The target was a copper chaperone from Paenibacillus.

Target sequence: MNDIKVSVGNLCACKEAAIRNAFAGRGALAAINVQEGMIYISYDSRLIYFVEMLEMIEEQGCSVKKLIK

Starting nanobody, numbered sequentially: QVQLVETGGGLVQPGGSLKLSCAASGSLSGLLGMGWYRQAPGKQRELVATMLSADDALSEDSVKGRFTISRDNAKNTVYLQMNSLKPEDTAVYYCNAIISRGRIQQYWGQGTQVTVSS

Predicted complex (target, then binder):
Amino acid sequence: MNDIKVSVGNLCACKEAAIRNAFAGRGALAAINVQEGMIYISYDSRLIYFVEMLEMIEEQGCSVKKLIK
Amino acid sequence: QVQLVETGGGLVQPGGSLKLSCAASGSLSGLLGMGWYRQAPGKQRELVATMLSADDALSEDSVKGRFTISRDNAKNTVYLQMNSLKPEDTAVYYCNAIISRGRIQQYWGQGTQVTVSS
Repeated sequence: MNDIKVSVGNLCACKEAAIRNAFAGRGALAAINVQEGMIYISYDSRLIYFVEMLEMIEEQGCSVKKLIK
Repeated sequence: QVQLVETGGGLVQPGGSLKLSCAASGSLSGLLGMGWYRQAPGKQRELVATMLSADDALSEDSVKGRFTISRDNAKNTVYLQMNSLKPEDTAVYYCNAIISRGRIQQYWGQGTQVTVSS
């Protein structure tokens, strides 16, 4: 299991459940902090690629600003 | 548009070293990560190592301690120093950049062959 932090824009509490559910569908855990504009992801690199995780975030209406270890 | 050009692949003996380079042309504004994936015949393409937009780097466990990724910001170039090479490292190594510029965009180089064999 690997961890990554994603700094995002246009994040609101209204999007939290959809984001968590999208990542859970790929066997990943997403913890969302709306005040920080951060999504904390625990994932398996054999199950999901970086670009797929970022596209899932964009599909929920967020913009991706930065990846942080 | 971004173009990525890999150099530095080749044939080496087990225990040997190689240094891969990937030079980017075009704007890297919005860069989220730039690094290396590899694909062996019949296997899925897998992350090797990537430089994130800060001084952060990620690498797969199988290469930690042996491979080092670095970046020369002035040249828009990332390097992969590969030490203690093993036959299982044999693969085509691809440079990859992920950029957020209105939307997520992904760019790949042409690939460079690394072969580790006696």

All structures and binding outcomes were computational predictions, not laboratory measurements.

## Round 1: D56G/R103K

Binder Asp56, in CDR2, lay against target Lys69 and hydrogen-bonded to its backbone, while Arg103, in CDR3, only grazed target Glu58. The predicted effect of D56G/R103K was much weaker binding, so the starting design remained the current lead.

Gly56 scarcely reached Lys69. Binder Asp55 gained a backbone hydrogen bond there, but binder Arg45, Ala57 and Glu60 lost their hydrogen bonds to the target. Glycine may have loosened CDR2, although neither mutation was tested alone.

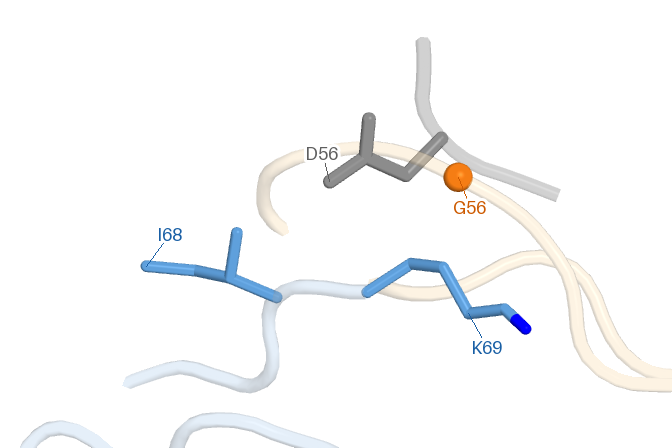
D56G near target Ile68 and Lys69, with the old side chain in gray, the new in orange and target residues in blue. Here and below, any dashes link polar atoms that lie close in one sampled model; the text goes by what most predictions agree on, which may be fewer bonds.

## Round 2: L58V/S100T/R103T/I104F

Binder Leu58, in CDR2, contacted target Phe50 and Lys69. In CDR3, Ser100 hydrogen-bonded to the target Val64 backbone, Arg103 was peripheral, and Ile104 rested on target Leu54, Glu58 and Val64. With L58V/S100T/R103T/I104F, modelled binding became far worse.

The shorter Val58 lost both partners, Thr100 kept the hydrogen bond, and Phe104 left Val64 while reaching target Val51 and Glu55. Disturbed packing was a plausible cause, but no single mutation could be blamed.

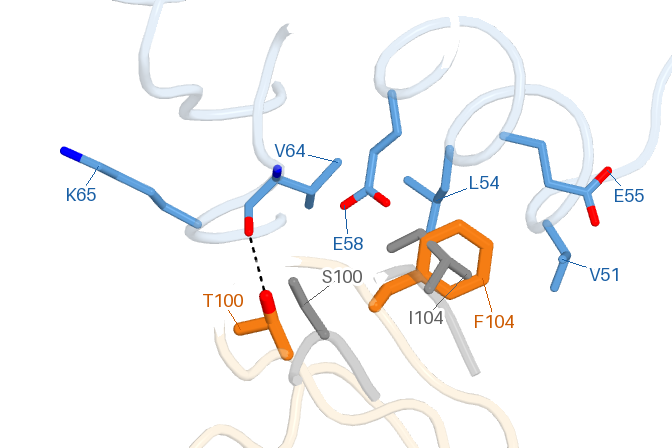
I104F and S100T with target Val51, Leu54, Glu55, Glu58 and Val64.

## Round 3: T50L

Binder Thr50, in CDR2, made only light contact with target Phe50. T50L was computed to be unfavorable for binding.

Leu50 settled against the ring, but binder Leu47 lost its own contact with it, and binder Ile98 parted from target Val51. The larger side chain probably gained its place at its neighbors' expense.

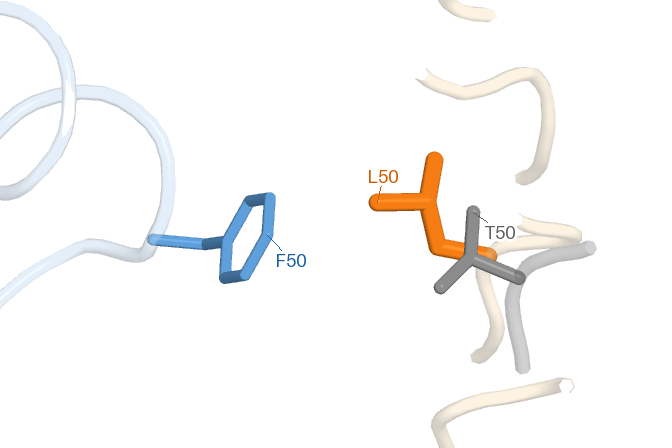
Binder T50L beside target Phe50.

## Round 4: L52R

Binder Leu52, in CDR2, lay along target Leu67, Ile68 and Lys69. The expected result of L52R was much weaker binding.

The complex could not be modelled reliably, leaving the new contacts unknown. A long, positively charged side chain presumably suited this largely hydrophobic site poorly.

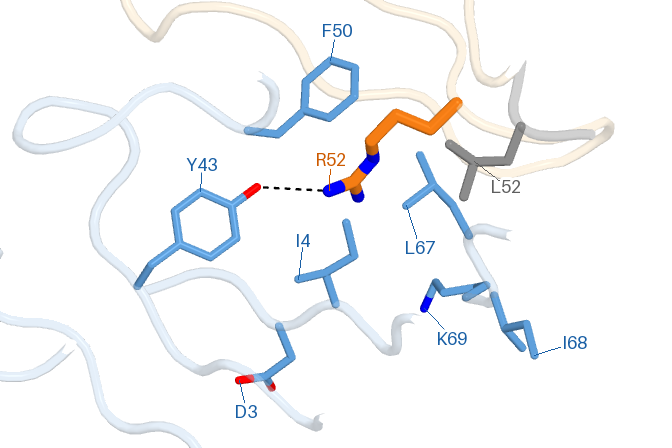
L52R among target Ile4, Phe50, Leu67, Ile68 and Lys69.

## Round 5: Q106L

Binder Gln106, in CDR3, rested against Val51 on a target helix. For Q106L, predicted binding fell sharply.

Leu106 still touched Val51, and binder Ile98 gained contact with target Leu54. These contacts did not explain the decline.

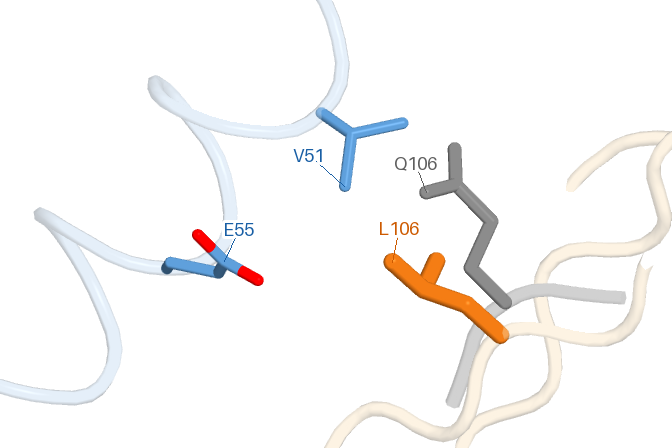
Q106L near target Val51 and Glu55.

## Round 6: L52D/I98Y/R103N/Q106Y

Binder Leu52 contacted target Leu67 through Lys69. In CDR3, Ile98 and Gln106 shared target Val51, and Arg103 brushed target Glu58. Following L52D/I98Y/R103N/Q106Y, the modelled complex showed severely impaired binding.

No dependable binding orientation emerged. Placing another charge at position 52 may have contributed, although the CDR3 mutations could also have mattered.

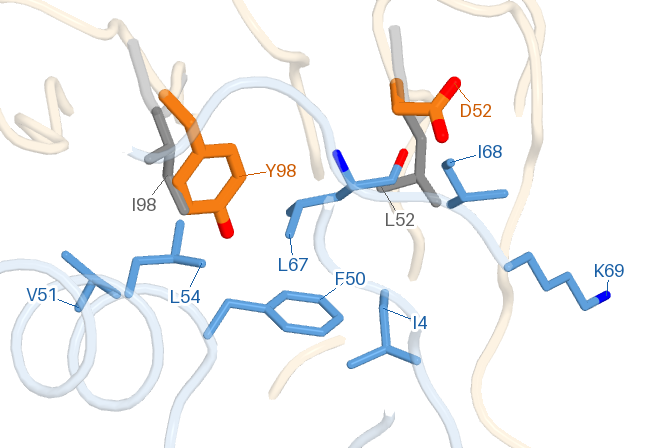
L52D and I98Y, overlaid on the current lead's pose, with target Phe50, Val51, Leu54 and Leu67.

## Round 7: L52R/S100G/R103K/Q106E

This round altered binder Leu52 at the target's C-terminal segment, Ser100 at the target Val64 backbone, Arg103 near target Glu58 and Gln106 on target Val51. The combination was predicted to be strongly unfavorable.

The binder's placement was too uncertain to assign contacts. L52R alone had been enough to produce such a result, so little could be inferred about the other mutations.

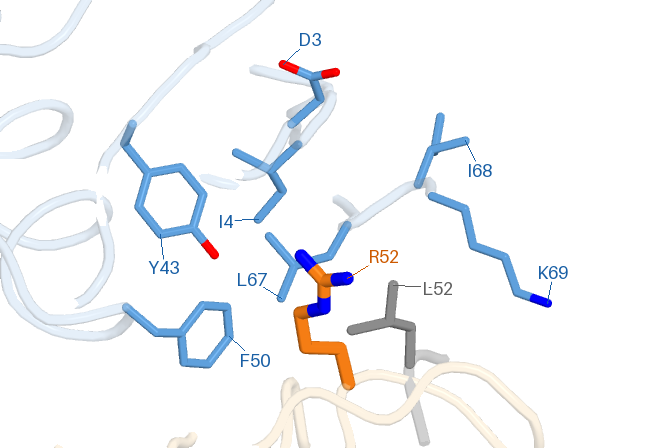
L52R from this combination, with target Ile4, Phe50 and Leu67 through Lys69.

## Round 8: L52D/D56S

Both CDR2 residues engaged the end of the target chain, Leu52 through packing and Asp56 through packing and a hydrogen bond to Lys69. The computed effect of L52D/D56S was a large weakening of binding.

The binder shifted, bringing Asp52 against target Phe50 and leaving Ser56 without a stable partner. Binder Arg45 and Ala57 lost their hydrogen bonds to target Tyr49 and Lys69. This was consistent with Leu52 anchoring the loop, though the role of D56S was not separated.

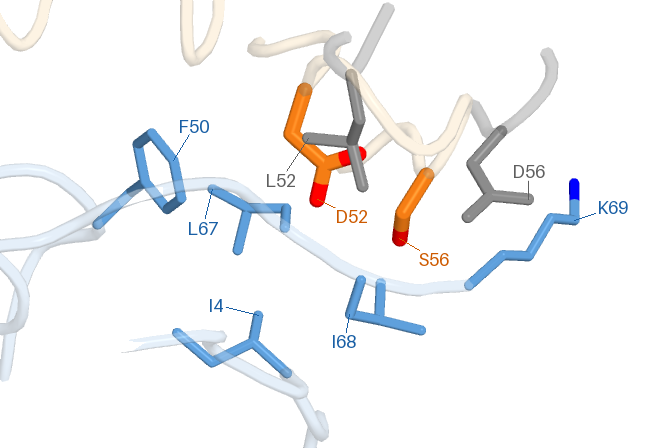
L52D and D56S with target Phe50, Leu67, Ile68 and Lys69.

## Round 9: L32M/S53A

Binder Leu32, in CDR1, sat against Val64 and Leu67 on a target strand, while Ser53, in CDR2, skimmed target Lys66 and Leu67. L32M/S53A was expected to make binding much weaker.

The prediction gave no trustworthy arrangement of the complex. Flexible methionine may have fitted the strand less well than leucine, but removal of the serine hydroxyl was another possible cause.

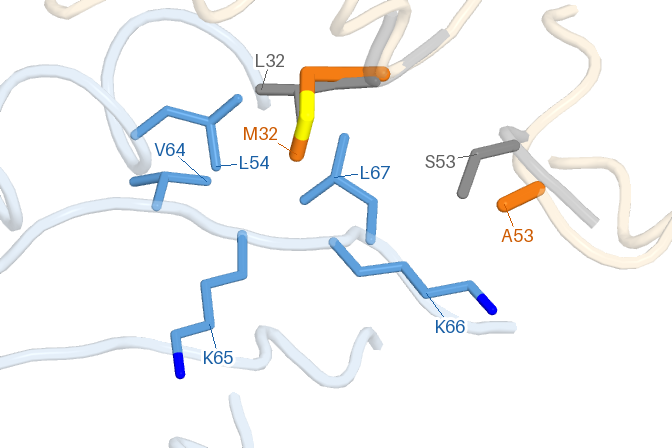
L32M and S53A near target Leu54 and Val64 through Leu67.

## Round 10: L32I/A57Y

Binder Leu32 bridged target Val64 and Leu67, and Ala57, in CDR2, formed a backbone hydrogen bond with target Lys69. With L32I/A57Y, computed binding worsened greatly.

Ile32 retained only Leu67. Tyr57 kept the backbone bond, but binder Leu52 lost target Ile68 and Lys69, and binder Glu60 lost its hydrogen bond to target Ser45. Leucine's shape may have mattered at position 32, although neither replacement was tested alone.

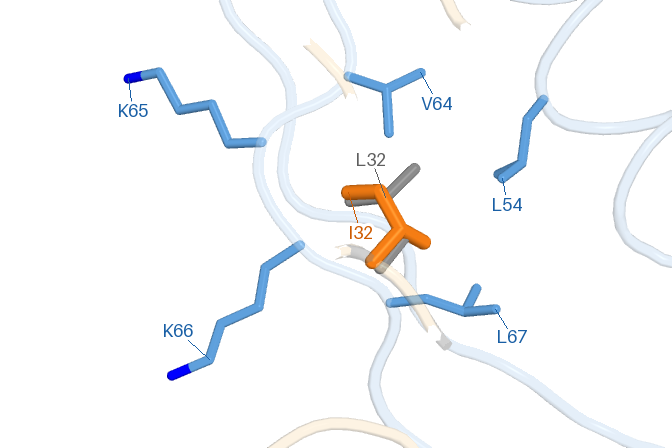
L32I with target Leu54 and Val64 through Leu67.

## Round 11: A54S/I99F

Binder Ala54, in CDR2, just reached target Lys66, and Ile99, in CDR3, had no consistent target contact. Following A54S/I99F, the complex showed improved predicted binding, and this variant became the current lead.

Ser54 made only glancing contacts with target Lys66, Leu67 and Ile68, and Phe99 found no steady partner. The contacts therefore neither explained the gain nor showed which mutation produced it.

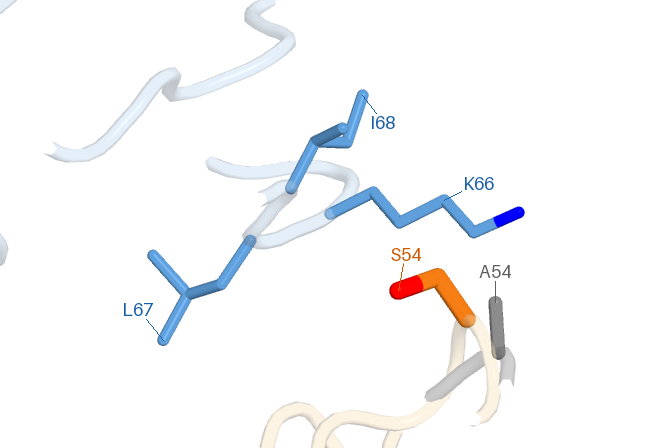
A54S beside target Lys66, Leu67 and Ile68.

## Round 12: G33L

Binder Gly33, in CDR1, made no persistent contact with the target. After G33L, the modelled complex showed stronger binding, and the mutation joined the current lead.

Leu33 packed against target Phe50 and Leu67. Binder Ser53 and Ser54 also formed hydrogen bonds to the Leu67 backbone, and binder Leu52 reached target Ile4. Leucine probably filled vacant hydrophobic space between the target's helix and strand, which may also have steadied CDR2.

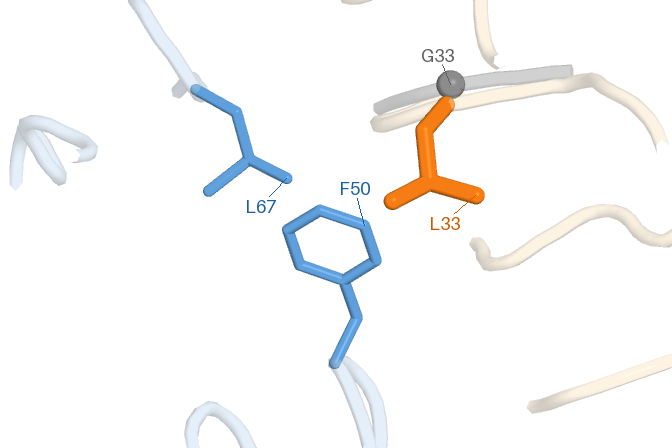
G33L with target Phe50 and Leu67.

## Round 13: S29F/S54D/D56T/L58M

Binder Ser29, in CDR1, lacked a stable target contact. In CDR2, Ser54 hydrogen-bonded to target Leu67 and touched Ile68, Asp56 lay against target Lys69, and Leu58 contacted target Phe50 and Lys69. The predicted effect of S29F/S54D/D56T/L58M was stronger binding, and all four mutations were carried forward.

Phe29 had no steady partner, Asp54 merely grazed target Lys66, and Thr56 and Met58 both rested on Lys69. Binder residues 53, 54 and 57 lost their hydrogen bonds to the target, so the contacts did not account for the gain. The result did suggest that those bonds, and a negative charge at position 56, were dispensable in this background.

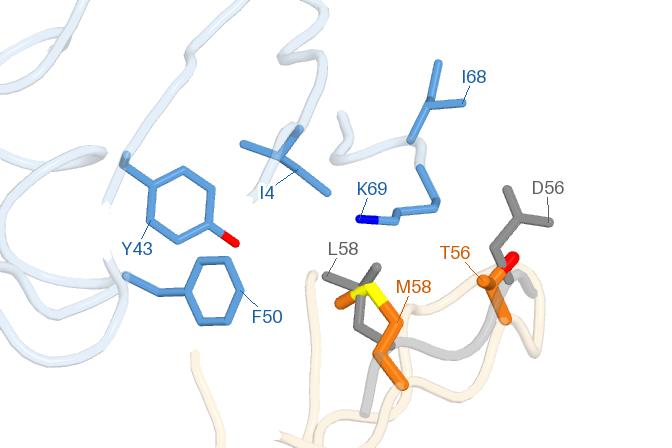
L58M and D56T near target Tyr43, Phe50, Ile68 and Lys69.

## Round 14: L52Y

In the current lead, binder Leu52 still lay along target Leu67, Ile68 and Lys69. In the case of L52Y, modelled binding became far worse.

Tyr52 gained target Phe50 but lost Ile68. Binder Leu32 lost target Leu67 and met Lys66, while framework Tyr37 and Arg45 lost their interactions with target Tyr49. The ring was probably too bulky, suggesting that this site was sensitive to size as well as charge.

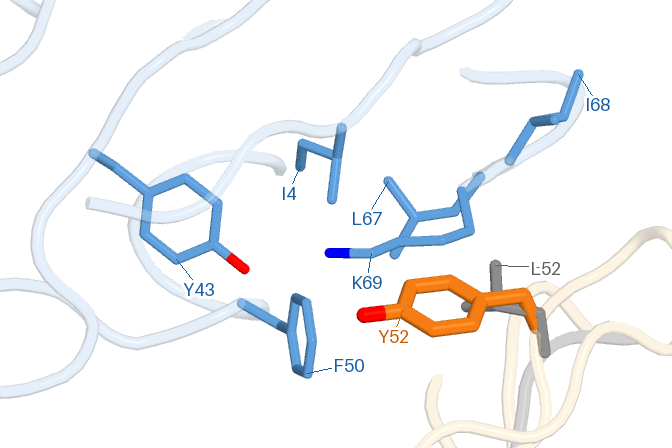
L52Y among target Ile4, Phe50, Leu67, Ile68 and Lys69.

## Round 15: G102D

Binder Gly102, in CDR3, had marginal contact with target Glu58. G102D was predicted to be roughly neutral for binding and was not retained.

Asp102 stayed equally peripheral. Its carboxylate probably faced solvent, neither adding packing nor appreciably repelling Glu58.

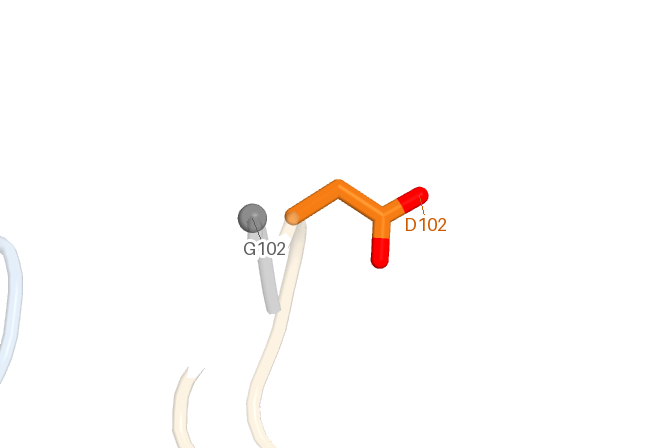
G102D, with no target residue near enough to be shown.

## Round 16: L33G/Q106E

Binder Leu33 contacted target Phe50, and binder Gln106 contacted target Val51. Following L33G/Q106E, the computed complex showed greatly impaired binding.

Gly33 no longer engaged the target, whereas Glu106 stayed on Val51. Reversing G33L probably accounted for part of the loss. A new negative charge near the target's acidic helix may have added to it, but Q106E was never tested alone.

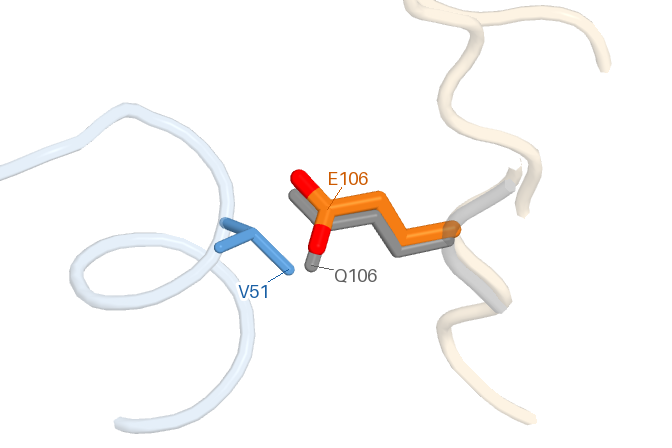
Q106E beside target Val51.

## Final design and target preferences

The best design came from round 13. It carried S29F/G33L/A54D/D56T/L58M/I99F relative to the start and was predicted to bind far better, with a confidently modelled interface.

Final sequence: QVQLVETGGGLVQPGGSLKLSCAASGSLFGLLLMGWYRQAPGKQRELVATMLSDDTAMSEDSVKGRFTISRDNAKNTVYLQMNSLKPEDTAVYYCNAIFSRGRIQQYWGQGTQVTVSS

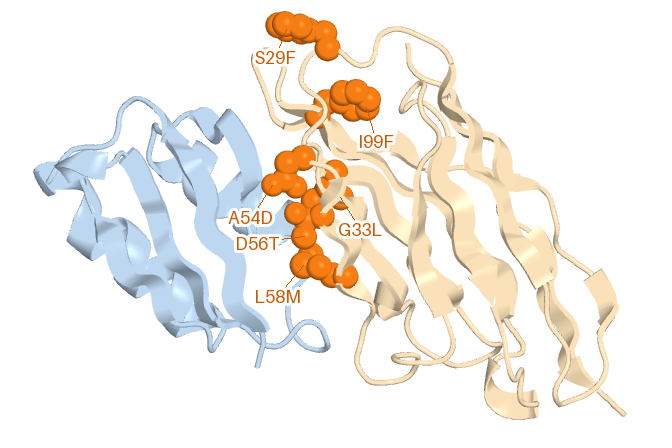
The final complex, with the target in pale blue, the binder in pale orange and side chains differing from the start as orange spheres.

The predictions favored aliphatic side chains over the hydrophobic surface formed by target Phe50, Val51, Leu54, Val64 and Leu67. Binder Leu32, Leu33, Leu52, Ile98 and Ile104 covered this surface, with the clearest single-mutation support for leucine at positions 33 and 52. Threonine was preferred to leucine at binder position 50, as was glutamine at 106.

Around this core, binder Thr56 and Met58 met target Lys69, and framework Tyr37 and Leu47 met target Tyr49 and Phe50. Hydrogen bonds linked binder Arg45, Glu60, Ser100 and Ile104 to target Tyr49, Ser45, Val64 and Glu58, respectively.

The predictions disfavored charge or aromatic bulk at binder position 52 and, less conclusively, replacement of Leu32. Overall, they favored adding hydrophobic volume where space appeared vacant, as at position 33, and avoiding it where it displaced existing contacts.